# Designing a minibinder against a Bacillales nucleotidyltransferase

The binder covers a largely helical face of a nucleotidyltransferase from Bacillales, where hydrophobic side chains run between charged ones, along with the neighbouring loops.

Target sequence: MPRMAAEGTILKDTDGFIISVKNEAQRLLDAGPEGWPKDTVDIKRYFITDALEDFLGSSYRAEDLFIAGTLAELISEFYLRTNGQWIGASKWVVRALKRFNGEFADNFVEAFDSFYRTGDKSKIVSLADEVLHPYGGRLFAGFSIGKDQAYSRNC

Starting binder, 90 residues: DKEQIKEILDVIKEIIEAFKERGNEEDLFEFLKKLAKAIKSILGPDYDIRAVRQKPIRTSGKTVSYIIITITKPKDNNTFSLKFVFEDDQ

Backbone model:
Amino acid sequence: MPRMAAEGTILKDTDGFIISVKNEAQRLLDAGPEGWPKDTVDIKRYFITDALEDFLGSSYRAEDLFIAGTLAELISEFYLRTNGQWIGASKWVVRALKRFNGEFADNFVEAFDSFYRTGDKSKIVSLADEVLHPYGGRLFAGFSIGKDQAYSRNC
Amino acid sequence: DKEQIKEILDVIKEIIEAFKERGNEEDLFEFLKKLAKAIKSILGPDYDIRAVRQKPIRTSGKTVSYIIITITKPKDNNTFSLKFVFEDDQ
């Protein structure tokens, strides 16, 4: 009967489908996200540069504490995505960093721990310049804010 | 049939929960779009699957957003959905 054949086919296809879905999901996880196009890399370089200039230009600790938080997000995002890695959220940011590069992860944590305990900005600045260096370093593009991407951090 | 589609959605839910620990909402949606495209290719013409993201809505000091995975069996006009809610206290 066509109905019995269809039901049997559905059951067999469902079992093979489940295995195929699990395999594909694992392959997508291992492959990482799509690489950022050059325009996105440049916008993210600008966002890091802009936050660094705010950080270096500030001497008000209350503001510095929150600018450092912004830098932690921007630097980790930039490092992970430019190295083809999925970004973590919250506690998973450090876990993603450690999984990919333990030495960098230790330096990342040390840079922010040092700043929050002592006010020393130098390790955060060095870290930012380190991740930017392979892509041309800091990008100062303040006068090019006419494009939404160059102006908006939500891109 | 309904039970088989429910098994498929349970696997998708497990994958999403595992990914949720590793990624943020943007990564999750990018991953889900790729997964839905792959699943659509595996499912064949009897089913349609898509992932959609609804714009965030601010409610009572919270930002709430949704990612919705929908599987439709067009011949029977049946729709099965998983809805993932993201809340961010402000």

All structures and outcomes here come from computation, not experiment. Each design is made from, and compared with, the best so far, called the reference.

## 1. Glutamine 4 to asparagine, arginine 22 to threonine

There is reason to expect that these changes make binding neither stronger nor weaker. In the binder's first helix, the shorter Asn4 loses target Ile10 and Leu11. In the following loop, Thr22 gains a backbone hydrogen bond to target Ala89 and contact with target Trp92. The binder shifts, and gains may offset losses.

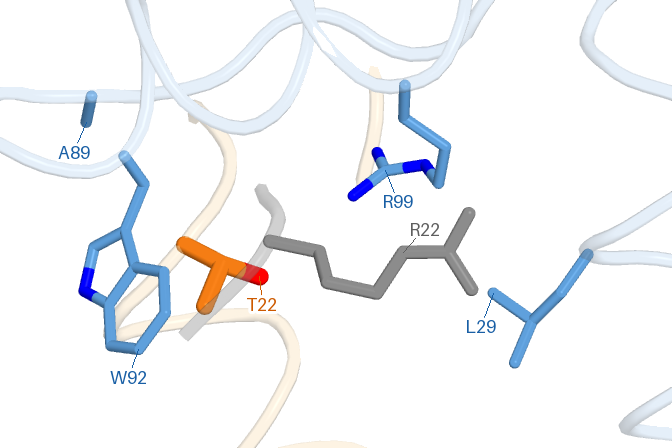
Arginine 22 (gray) to threonine (orange), with target Leu29, Ala89, Trp92 and Arg99 in blue. Throughout, dashed lines are the polar contacts of just the one model drawn; only those that persist from model to model count as bonds in the text.

## 2. Arginine 22 to lysine

The predicted effect of this change on binding is neutral. Arginine only skims target residues 87 to 89, whereas lysine keeps the charge and lies against target Trp92, to no evident benefit.

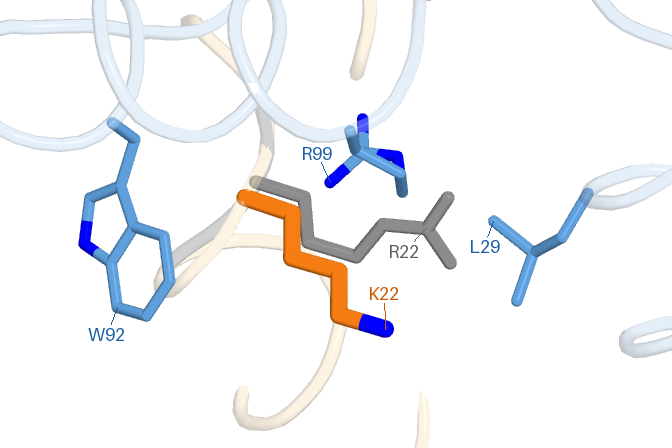
Arginine 22 to lysine, with target Leu29, Trp92 and Arg99.

## 3. Lysine 34 to methionine

By the model's reckoning, this variant binds about as well as the reference. On the second helix, methionine keeps target Leu28 and adds target Trp86, but cannot form lysine's salt bridge to target Glu34. Binder Glu30 also loses its bridge to target Arg81, so hydrophobic contact seems to be traded evenly for polar contact.

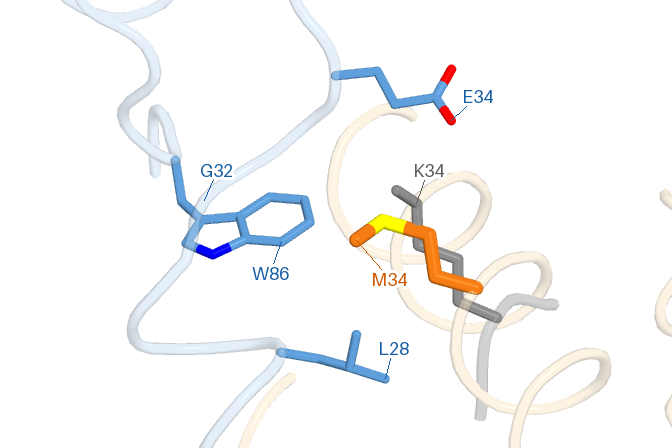
Lysine 34 to methionine, with target Leu28, Glu34 and Trp86.

## 4. Phenylalanine 31 to tyrosine, alanine 38 to methionine

The binder bearing these changes is predicted to stick less well than the reference. Both lie on the second helix, Phe31 among target Ala25, Leu28, Leu29 and Trp86, and Ala38 against target Glu24. The variant cannot be placed reliably. A buried hydroxyl or crowding at position 38 could be responsible, but the two are not separated.

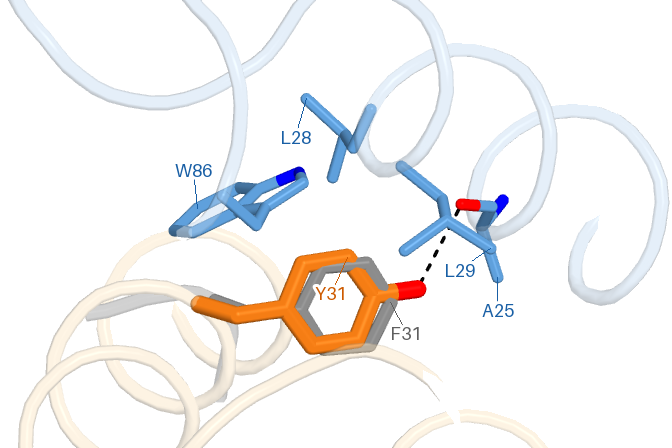
Phenylalanine 31 to tyrosine, with target Ala25, Leu28, Leu29 and Trp86.

## 5. Phenylalanine 19 to leucine, asparagine 24 to tryptophan, isoleucine 42 to valine

These changes leave the binder's modelled hold far looser. In the reference, Phe19 meets target Leu29 and Trp86, Asn24 brushes target Ile87 and Ala89, and Ile42 covers target Phe17 and Ser20. With no trustworthy model of the new complex, one can only suspect that two hydrophobic contacts shrink or that tryptophan is too bulky for the loop.

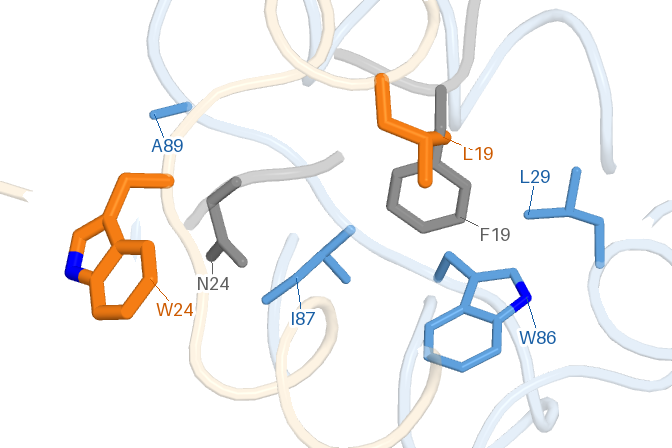
Asparagine 24 to tryptophan and phenylalanine 19 to leucine, with target Leu29, Trp86, Ile87 and Ala89.

## 6. Phenylalanine 31 to tryptophan

The model suggests that this change leaves affinity about where it was. The indole retains target Ala25, Leu28 and Trp86 while losing Leu29. This hydrophobic patch apparently accepts a larger ring without rewarding it.

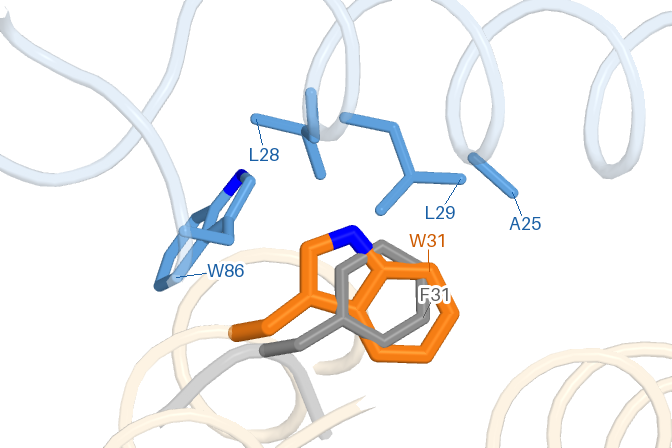
Phenylalanine 31 to tryptophan, with target Ala25, Leu28, Leu29 and Trp86.

## 7. Valine 11 to glutamate, glutamate 21 to glutamine

Binding is expected to be neither stronger nor weaker with this pair. Like valine, Glu11 on the first helix touches target Ile18, and it turns the contact with target Lys22 into a salt bridge. In the loop, Gln21 keeps a backbone hydrogen bond to target Trp92 but no longer rests against it. The new bridge may merely repay the cost of desolvating its charges.

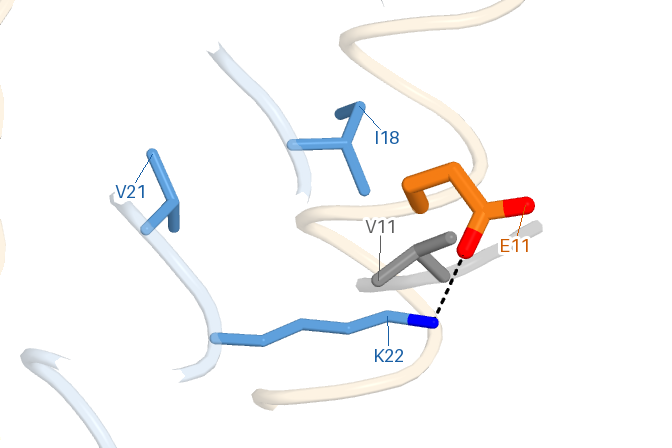
Valine 11 to glutamate, with target Ile18, Val21 and Lys22.

## 8. Glycine 23 to arginine

Judged against the reference, the computed effect is neutral. The loop glycine grazes target residues 87 to 89, while arginine brings a positive charge near target Arg99. Any repulsion seems mild, perhaps because solvent screens it.

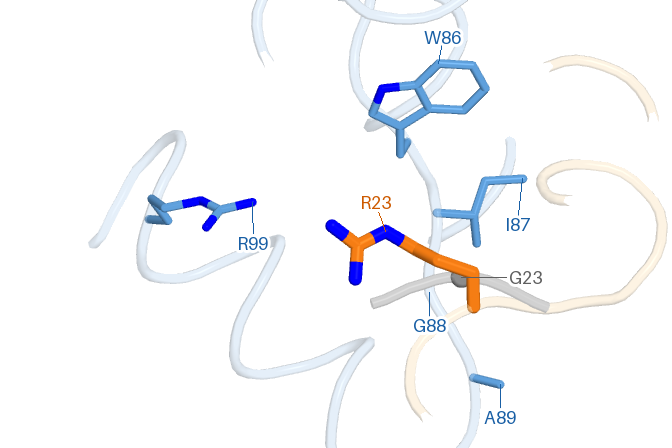
Glycine 23 to arginine, with target Ile87, Gly88, Ala89 and Arg99.

## 9. Aspartate 27 to tyrosine, glutamate 30 to arginine, leucine 35 to histidine

The model rates this variant a far weaker binder. On the reference's second helix, Asp27 and Glu30 both pair with target Arg81, and Leu35 sits against target Ala25 and Leu28. No dependable arrangement emerges for the variant. Removing both acids, putting a positive charge near that arginine and making a hydrophobic position polar could each contribute.

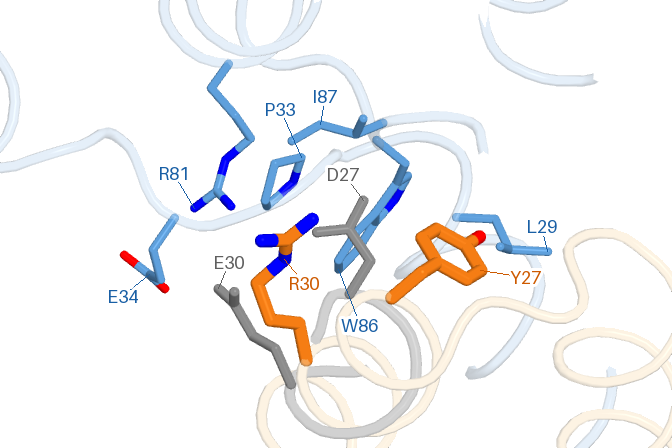
Aspartate 27 to tyrosine and glutamate 30 to arginine, laid onto the reference's pose, with target Glu34, Arg81, Trp86 and Ile87.

## 10. Phenylalanine 19 to leucine, asparagine 24 to proline

With these changes the binder is predicted to stick far better, and it replaces the starting design as the reference. Leu19 keeps target Leu29 but gives up Trp86, while Pro24 settles against target Ile87, which asparagine hardly reached. Binder Ile15 loses target Ala25, and binder Glu21 loses target Trp92, so contacts alone explain the gain poorly.

Proline restricts the backbone and may hold the loop in a suitable shape. Leu19 also appears in design 5, so its companions evidently matter, but neither change here is tested alone.

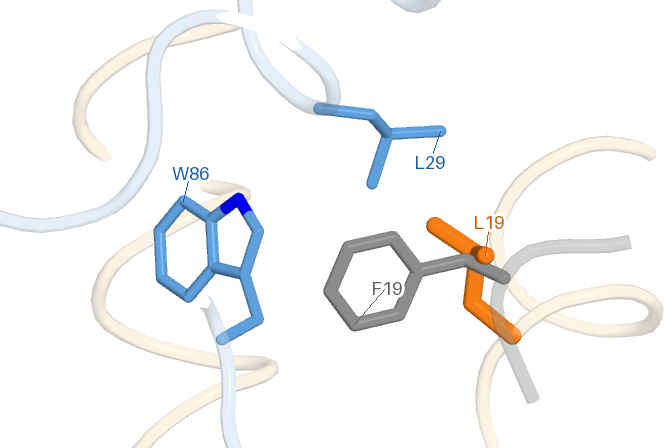
Phenylalanine 19 to leucine, with target Leu29 and Trp86.

## 11. Aspartate 27 to serine

This change leaves the modelled hold tighter, and Ser27 joins Leu19 and Pro24 in the reference. Aspartate forms a salt bridge with target Arg81, touches target Trp86 and hydrogen bonds to the backbone of target Ile87; serine makes only glancing contact with the latter two. Meanwhile binder Ile15 regains target Ala25. A small neutral residue may be cheaper to desolvate or let the helices seat better, outweighing the lost bridge.

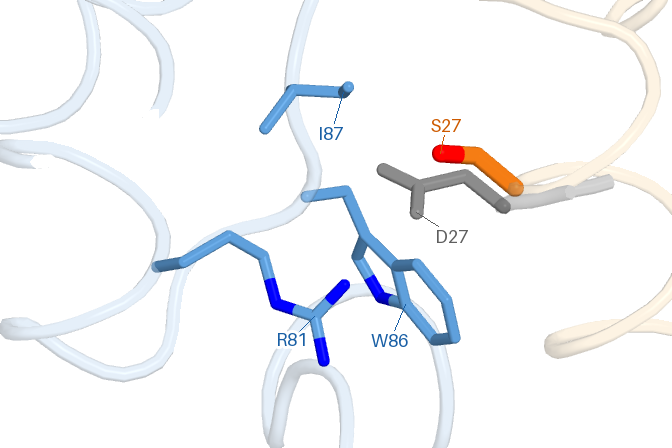
Aspartate 27 to serine, with target Arg81, Trp86 and Ile87.

## 12. Arginine 22 to lysine

On this background, the model suggests that lysine leaves affinity far lower. Binder Arg22 by now has a backbone hydrogen bond to target Ala89 and leans on target Trp92. Lysine keeps both and avoids arginine's close approach to target Arg99, so the contacts do not explain the drop. The same change is neutral in design 2, a warning against transferring results between backgrounds.

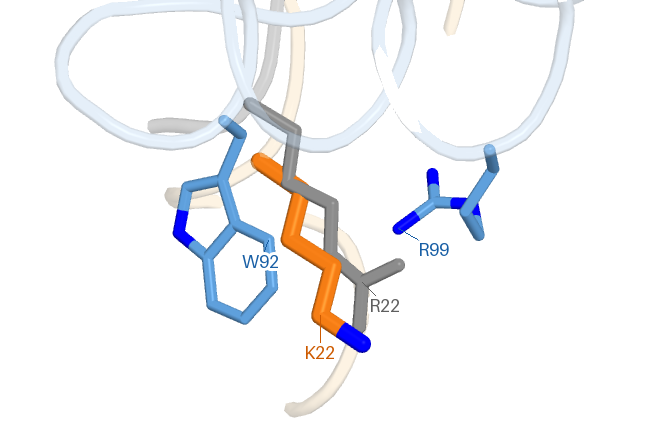
Arginine 22 to lysine, with target Trp92 and Arg99.

## 13. Isoleucine 15 to leucine, isoleucine 39 to arginine

There is reason to expect much weaker binding from this pair. In the reference, Ile15 on the first helix meets target Ala25, and Ile39 on the second meets target Val21. The variant's placement is uncertain. Burying a charge against valine is the likelier problem, although leucine's different branching may also matter.

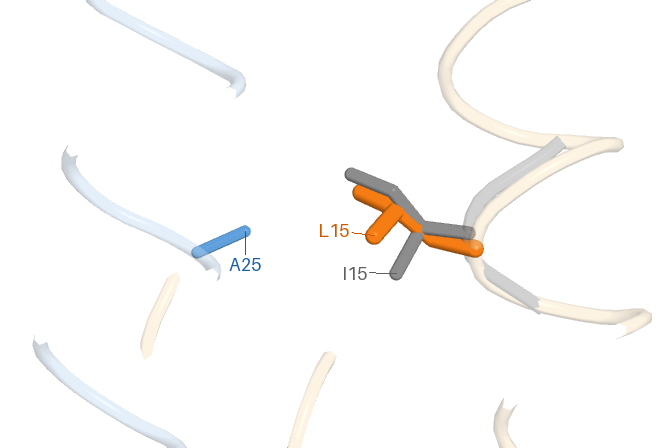
Isoleucine 15 to leucine, laid onto the reference's pose, with target Ala25.

## 14. Glutamate 7 to arginine, valine 11 to serine, arginine 22 to lysine

The predicted effect of these changes is a reduction in binding. On the first helix, Arg7 keeps glutamate's contact with target Thr14, adds target Ile18 and forms a salt bridge with target Asp15. Ser11 retains target Ile18 but loses valine's contacts with target Val21 and Lys22. Binder Lys22 preserves the loop's contacts with target Ala89 and Trp92. Lost hydrophobic cover at position 11 may be the cost, though design 12 also puts the lysine under suspicion.

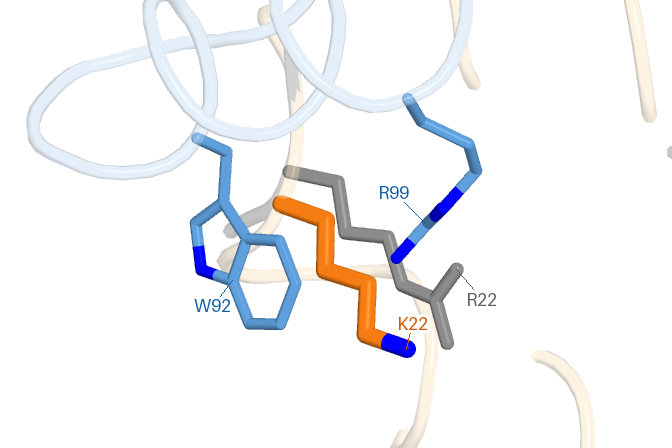
Arginine 22 to lysine, with target Trp92 and Arg99.

## 15. Glutamate 7 to arginine, arginine 22 to lysine, isoleucine 42 to methionine

By the model's reckoning, this variant is a stronger binder, and all three changes are kept. Arg7 again pairs with target Asp15, where glutamate offered a like charge, and binder Gln4 gains a hydrogen bond to target Thr14. Binder Lys22 holds target Ala89 and Trp92 as arginine did. Met42 covers the same target residues as isoleucine, Phe17, Ser20 and Val21, perhaps fitting them more flexibly. This design differs from design 14 only in retaining Val11 and carrying Met42, so either or both may account for the reversal.

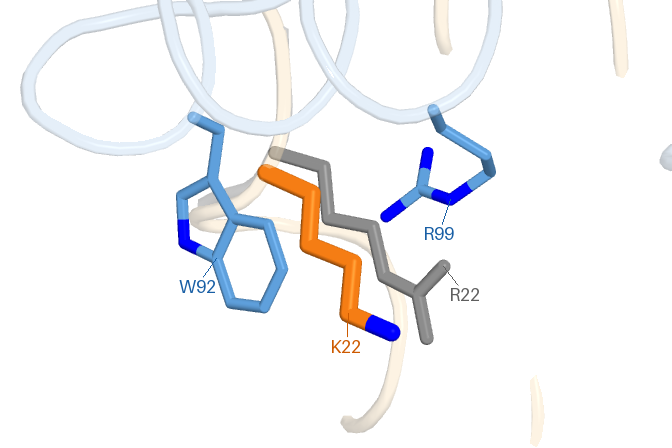
Arginine 22 to lysine, with target Trp92 and Arg99.

## What the predictions favor

Design 15 is the best overall, with a confidently modelled interface and predicted binding far better than at the start. It carries Arg7, Leu19, Lys22, Pro24, Ser27 and Met42.

Final sequence: DKEQIKRILDVIKEIIEALKEKGPEESLFEFLKKLAKAIKSMLGPDYDIRAVRQKPIRTSGKTVSYIIITITKPKDNNTFSLKFVFEDDQ

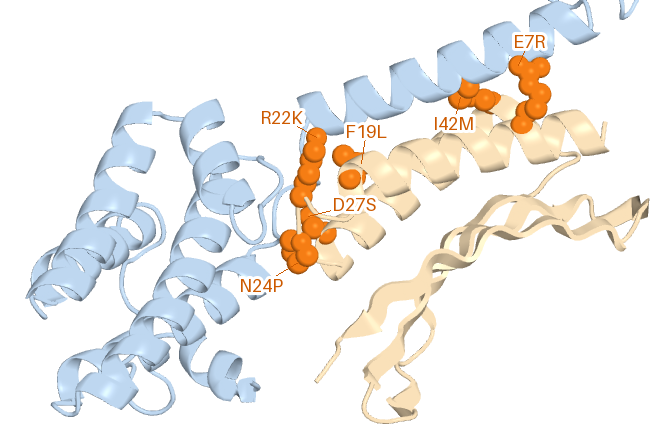
The final complex, with the target pale blue, the binder pale orange and side chains that differ from the start as orange spheres.

The predictions favor a continuous hydrophobic face along the target helix from Phe17 to Leu29. The binder supplies Ile8, Val11, Ile15 and Leu19 from one helix, and Phe31, Leu35, Ile39, Met42 and Leu43 from the other. Position 31, which also reaches target Trp86, suits phenylalanine and, on the starting background, tolerates tryptophan.

Around that face, the best model has complementary charges: binder Arg7, Glu14 and Glu30 meet target Asp15, Lys22 and Arg81, respectively. Salt bridges do not always pay, however, and binder position 27 does better with small, neutral serine. In the binder's loop, proline at 24 against target Ile87 is favored together with Leu19, while position 22 contacts target Ala89 and Trp92 with a side-chain preference that depends on context.

The predictions argue against polar or charged groups at binder positions 31, 35 and 39, extra bulk at 24, 27 and 38, and a positive charge at 30, though each of these warnings rests on changes made in combination.